# A nanobody against a peptidase A2 domain

The surface this nanobody covers runs from a loop carrying Asp29 to Phe33, across an exposed edge from Arg53 to His57, to a helix bearing Met109 and Tyr113 and the stretch from Ala117 to Asp122. It belongs to the target, a peptidase A2 domain-containing protein from a Verrucomicrobiota bacterium. All structures and binding effects here are computed, and none is measured.

Target: MPNPLHREENGALTVPCSIRDQSARLLVDTGAFVTSFHEALFKSLGIASEPTRVSAHFASGMAKHISAAQINDLKIGDFKVPPEKFGVTALPDFALRQGSTRISGILGMDTLYICHAIIDLDNMNLFLK

Starting binder: QVQLQESGGGLVQAGDSLRLSCAASGRDFRVPSMGWFRQAPGKEREFVAASGDFTMYLDSVKGRFTISRNNAKNTVYLQMNSLKPEDTAVYYCVALVGIYRRERNGLRGPRYWGQGTQVTVSS

Numbering is sequential along each chain, with no antibody scheme. Every edit is to the binder. Each design is compared with the reference, the best so far, and its edits carry forward only if it takes that place.

## The CDR2 strand and its surroundings

If L58S in CDR2 and G109P in CDR3 were adopted, would they be worth keeping? No, predicted binding declines sharply. Leu58 rests against target Arg53, which serine hardly reaches, and the salt bridge from binder Glu46 to that arginine disappears. Pro109 gains contact with target Met109, but the loosened hold on Arg53 may matter more.

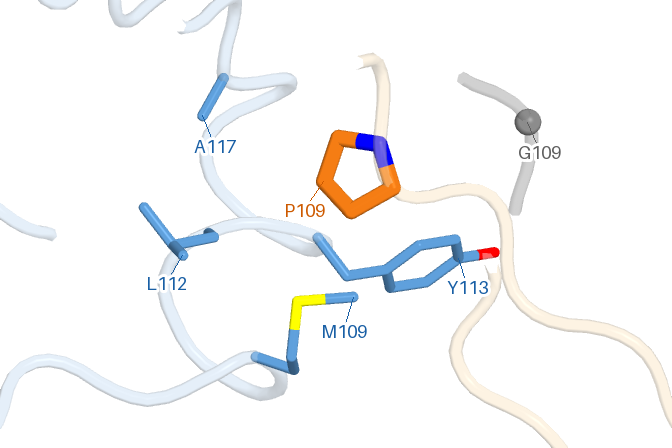
G109P near target Met109 and Tyr113, with the old binder laid onto the new pose, the old side chain gray, the new one orange and target residues blue. Dashes in these pictures mark polar contacts in a single prediction; the description keeps to bonds found in a majority of the models.

Is F54L in CDR2 with L96F in CDR3 better, worse or a tie? A predicted tie. Leu54 keeps target Ala56 and Phe58 but gives up Ala32 and Ile106, while the larger Phe96 adds target Asp110. A loss and a gain may be cancelling.

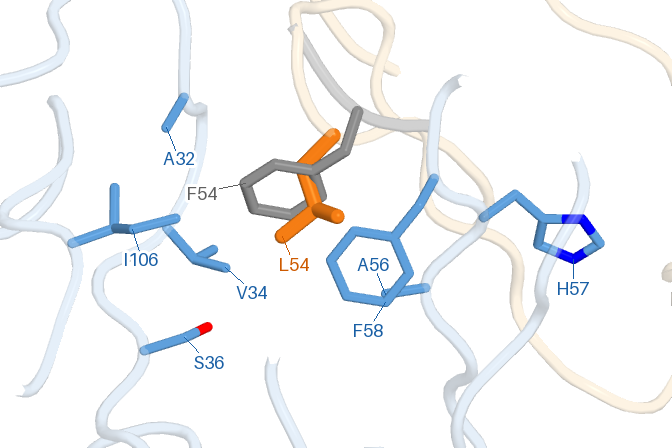
F54L among target Ala32, Ala56, Phe58 and Ile106.

What do Y57E in CDR2 and V97I in CDR3 do to affinity? Nothing meaningful; predicted affinity holds steady. Glu57 loses the ring's contact with target His57 but keeps the backbone hydrogen bond to Ser55. Position 97 loses its bond to target Tyr113, so both lost contacts look dispensable.

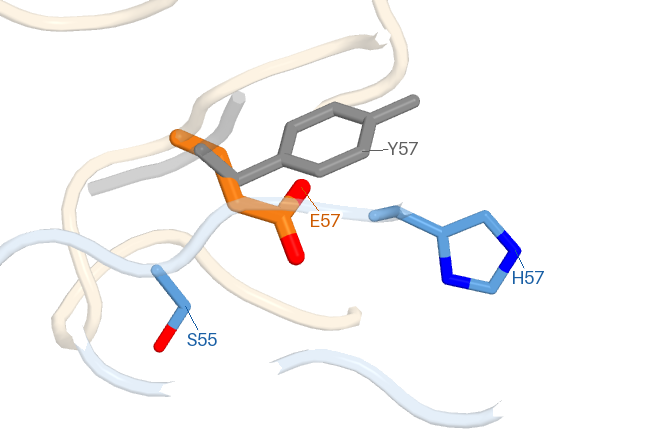
Y57E beside target Ser55 and His57.

## Around the target's Asp29 loop and Arg53 edge

Are D53S in CDR2 and Y100R in CDR3 expected to enhance or reduce affinity? To enhance it, and this design becomes the reference. Binder Asp53 sits close to target Asp29, like charge against like. Serine replaces that repulsion with a hydrogen bond and adds another to the backbone of target Gly31. Arg100 loses most of tyrosine's contact with target Thr30 and Ile119, making serine the likelier source of the gain.

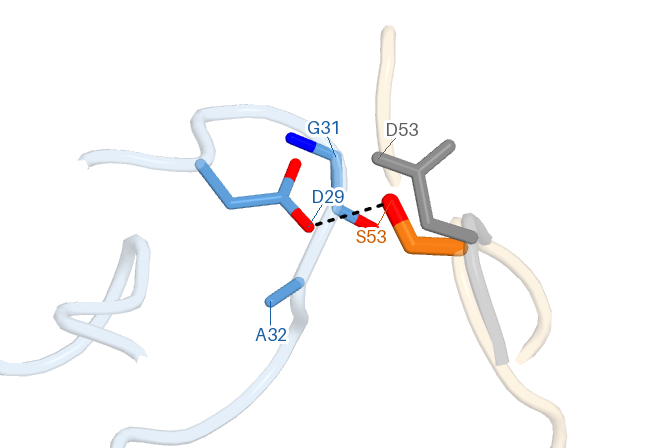
D53S beside target Asp29, Gly31 and Ala32.

How do G52Q in CDR2 and R108Y in CDR3 alter recognition of the target? Predicted recognition worsens. Gln52 reaches target Ala32 and the Phe33 backbone, where glycine only grazes Gly31, but binder Ser53 loses part of its hold on Gly31, which suggests crowding. Tyr108 also gives up arginine's contact with target His116.

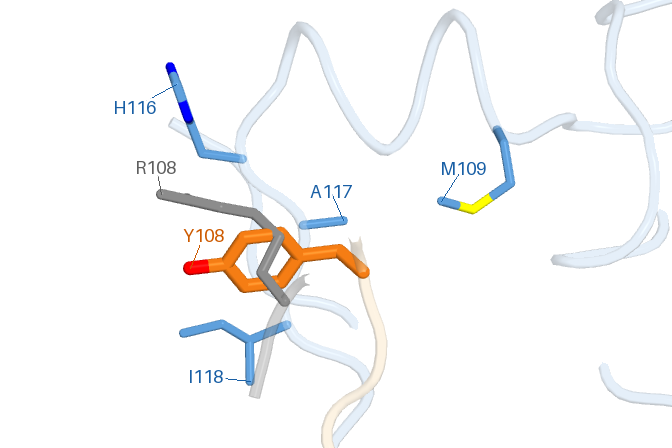
R108Y near target Met109 and His116, with the old binder laid onto the new pose.

How do Y57V and L58P, both in CDR2, affect the thermodynamic favourability of binding? It is predicted to fall steeply. The reference meets target Ser55 and Arg53 through these positions, whereas this design finds no reliable placement. Proline lacks a backbone NH and may distort the strand, though there are no contacts to confirm that.

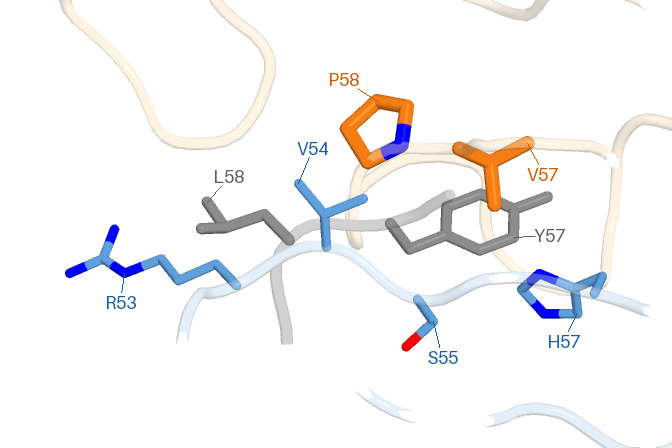
Y57V and L58P near target Arg53, Val54, Ser55 and His57.

Would P32W in CDR1 and L58G be worth keeping? No, predicted binding drops a long way. Trp32 keeps proline's contact with target Thr30 and adds Met109. Gly58, however, scarcely meets target Arg53, and binder Met56 and Asp59 lose contacts along the same edge. Replacing Leu58 is the common thread in the heavy losses so far, although it is never changed alone.

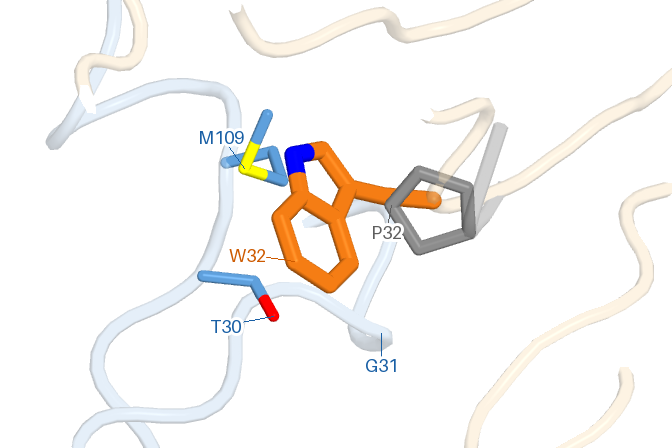
P32W near target Thr30, Gly31 and Met109.

## CDR3 and CDR1 against the helix and neighbouring strand

Better, worse or tie for G106V with L107Y, both in CDR3? Better, by prediction, and this becomes the reference. Neither old residue has a steady contact in the previous reference. Val106 now lies against target Ile118, while Tyr107 touches Thr30, Met109, Tyr113, Ala117 and Ile119 and forms a backbone bond with Ala117. Larger side chains plausibly bury more of this mostly nonpolar patch.

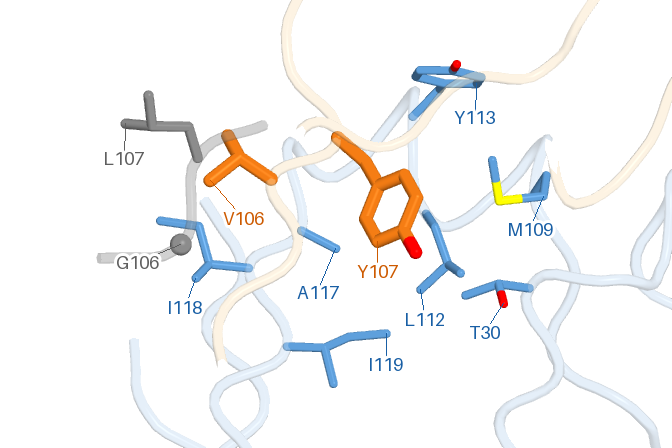
L107Y and G106V among target Thr30, Met109, Tyr113, Ala117, Ile118 and Ile119, with the old binder laid onto the new pose.

What do P32K and R108E do to affinity? They lower it in the model. Lys32 keeps target Thr30 but loses Met109, and position 108 moves from target His116 to Ile118. Binder Phe37 and Phe47 both come away from target Phe33, which may be the real cost.

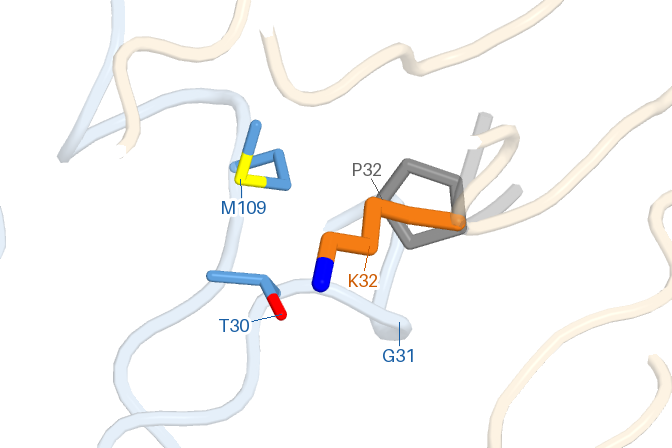
P32K near target Thr30, Gly31 and Met109.

Should we expect E103Y and Y107G, both in CDR3, to enhance or reduce affinity? To reduce it. Tyr103 removes a like-charge approach to target Asp122 but makes little contact itself. Gly107 surrenders the ring's broad contact and the backbone bond to target Ala117, probably outweighing any electrostatic relief.

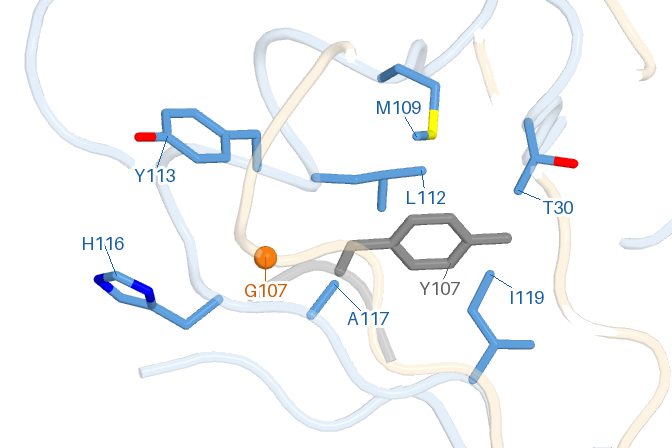
Y107G near target Thr30, Met109, Tyr113, Ala117 and Ile119.

How does recognition change with L96F and G98L in CDR3? It is predicted to improve, giving a new reference. Phe96 adds target Asp110 to leucine's contacts with Phe33, Met109 and Tyr113, and Leu98 reaches target Thr30, where glycine has no steady contact. Binder Asn105 gains backbone bonds to target Leu121 and Asp122, and binder Glu103 leaves Asp122. Since L96F only ties when paired with F54L, we cannot assign the credit.

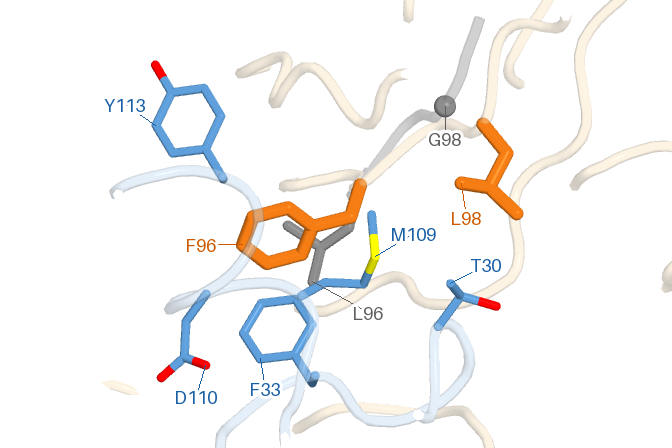
L96F and G98L near target Thr30, Phe33, Met109, Asp110 and Tyr113.

Does binding become more or less favourable with P32E and M34S in CDR1? The model leaves it essentially unaffected. Glu32 keeps proline's contact with target Thr30 and adds a hydrogen bond, perhaps too exposed to count for much. Position 34 only brushes target Phe33 with either side chain.

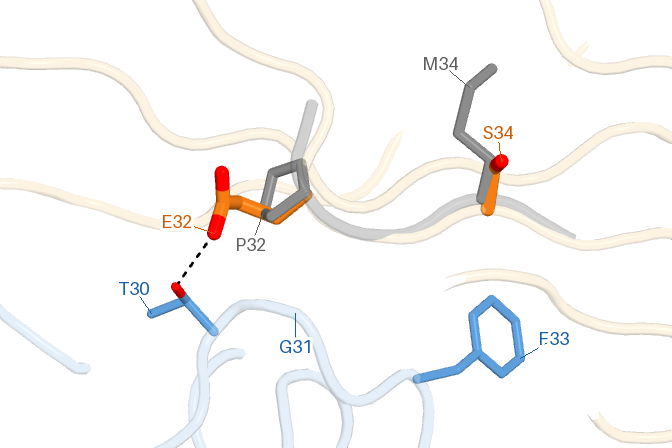
P32E and M34S near target Thr30, Gly31 and Phe33.

## Across the CDR2 and CDR3 contacts

Would Y57Q and F96Y be worth adopting? Not especially; predicted binding barely changes. Gln57 loses target His57 but retains the backbone bond to Ser55. Tyr96 meets the same target residues as phenylalanine, so its hydroxyl appears to add little.

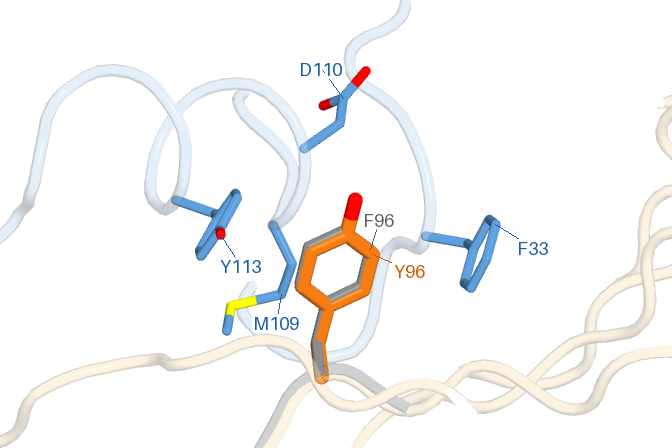
F96Y among target Phe33, Met109, Asp110 and Tyr113.

How would you tag S51D in CDR2 with N105D in CDR3: better, worse or tie? The prediction is a tie. Position 51 remains at the fringe of target Gly31. Asp105 brings a like charge near target Asp122 but preserves the backbone bonds to Leu121 and Asp122, which may explain the tolerance.

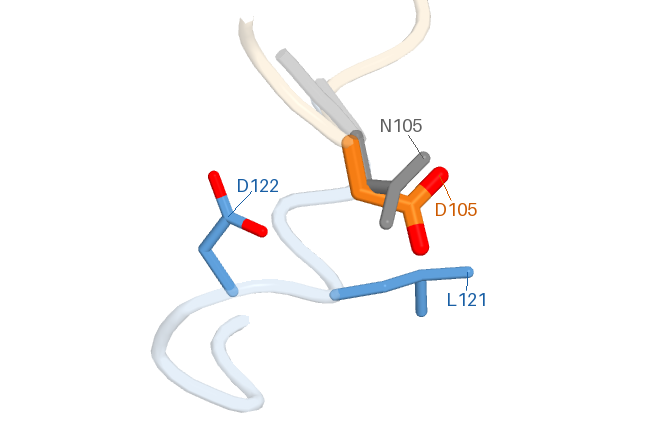
N105D beside target Leu121 and Asp122.

What happens to affinity with Y57E and the CDR3 edit V94P? Predicted affinity falls sharply. Glu57 keeps its bond to target Ser55 and trades packing on His57 for a hydrogen bond. Pro94 nearly loses valine's contact with target Phe33. Because Y57E is tolerated in an earlier design, suspicion falls on proline, which may also disturb the base of CDR3.

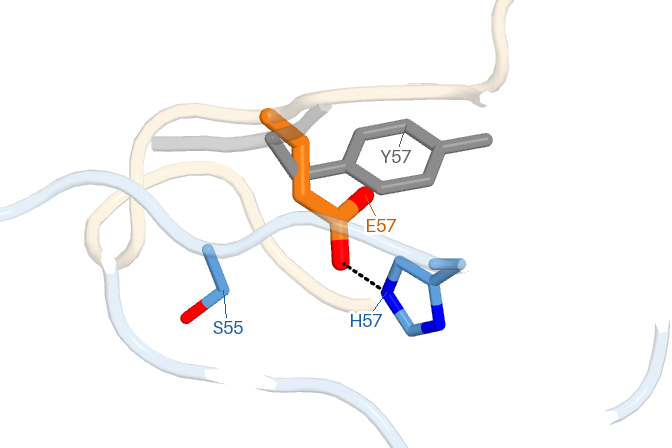
Y57E beside target Ser55 and His57.

Are Y57N and V94L expected to be enhancing or reducing? Neither. Asn57 drops target His57 and holds the Ser55 backbone bond, while Leu94 sits against target Phe33 as valine does. Either branched nonpolar side chain seems to serve there.

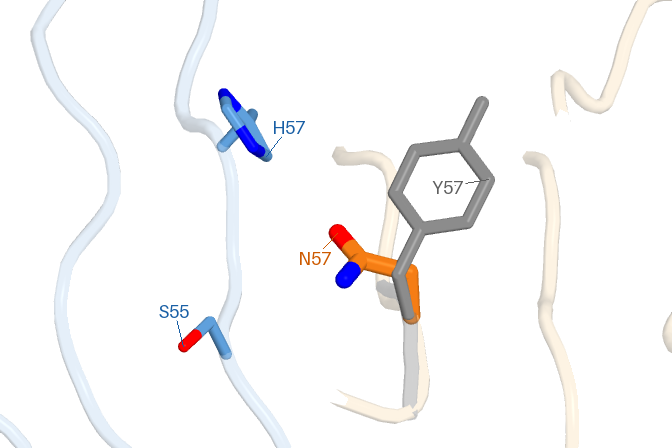
Y57N beside target Ser55 and His57.

How do G52D and G109S alter recognition? It worsens in the prediction. Asp52 gains target Ala32 and a bond to the Phe33 backbone, and Ser109 gains a bond to the target Ala117 backbone. Yet binder Ser53 loses packing on target Gly31, and binder Phe54 on Ala32. As with glutamine, a side chain at 52 may displace its neighbours.

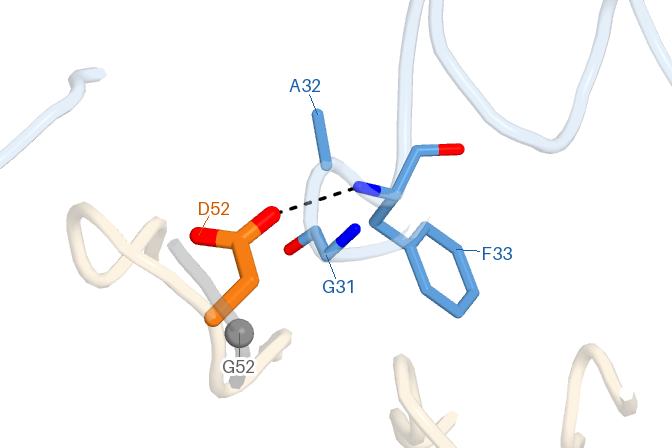
G52D against target Gly31, Ala32 and Phe33.

How do R108E and G109A affect the favourability of binding? The computed effect is negligible. Position 108 now only skims target Ala117 with either charge, and alanine's methyl firms up glycine's faint contact with target Met109 to no evident benefit.

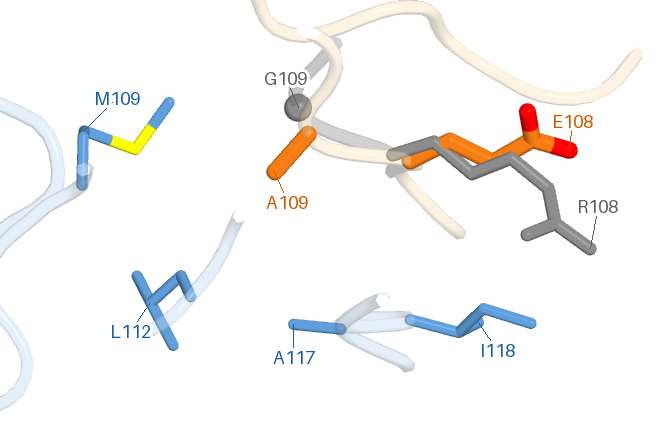
G109A and R108E near target Met109, Ala117 and Ile118.

## What the target asks of a binder

The best design carries D53S, L96F, G98L, Y100R, G106V and L107Y. It is predicted to bind far better than the start, with a confidently modelled interface.

Final binder: QVQLQESGGGLVQAGDSLRLSCAASGRDFRVPSMGWFRQAPGKEREFVAASGSFTMYLDSVKGRFTISRNNAKNTVYLQMNSLKPEDTAVYYCVAFVLIRRRERNVYRGPRYWGQGTQVTVSS

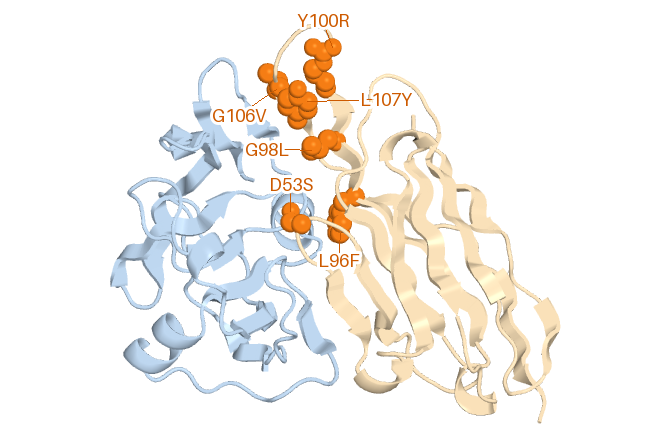
The final complex, with the target pale blue, the binder pale orange and side chains that differ from the start as orange spheres.

Because the edits come in pairs, each lesson is an inference. The predictions favor a nonpolar cradle for target Phe33, built from binder Phe37, Phe47, Ala50, valine or leucine at 94 and an aromatic ring at 96. They favor a CDR2 backbone paired with the target's Arg53 to His57 edge, with binder Leu58 and Glu46 holding the arginine. Binder position 57 accepts several polar side chains. Facing target Asp29, the preference is for a small, neutral hydrogen bonder at binder position 53, next to glycine at 52.

In CDR3, the predictions favor the bulk of Leu98, Val106 and Tyr107, along with backbone bonds to the target's Ile119 to Asp122 stretch. The exact fit is less certain, since binder Tyr107 shifts in the final model to pair with target Ile119 and rest on Leu121. The changes to avoid are replacing binder Leu58, adding bulk at 52, putting proline at 94, stripping the ring from 107 and placing an acid at 53, beside target Asp29.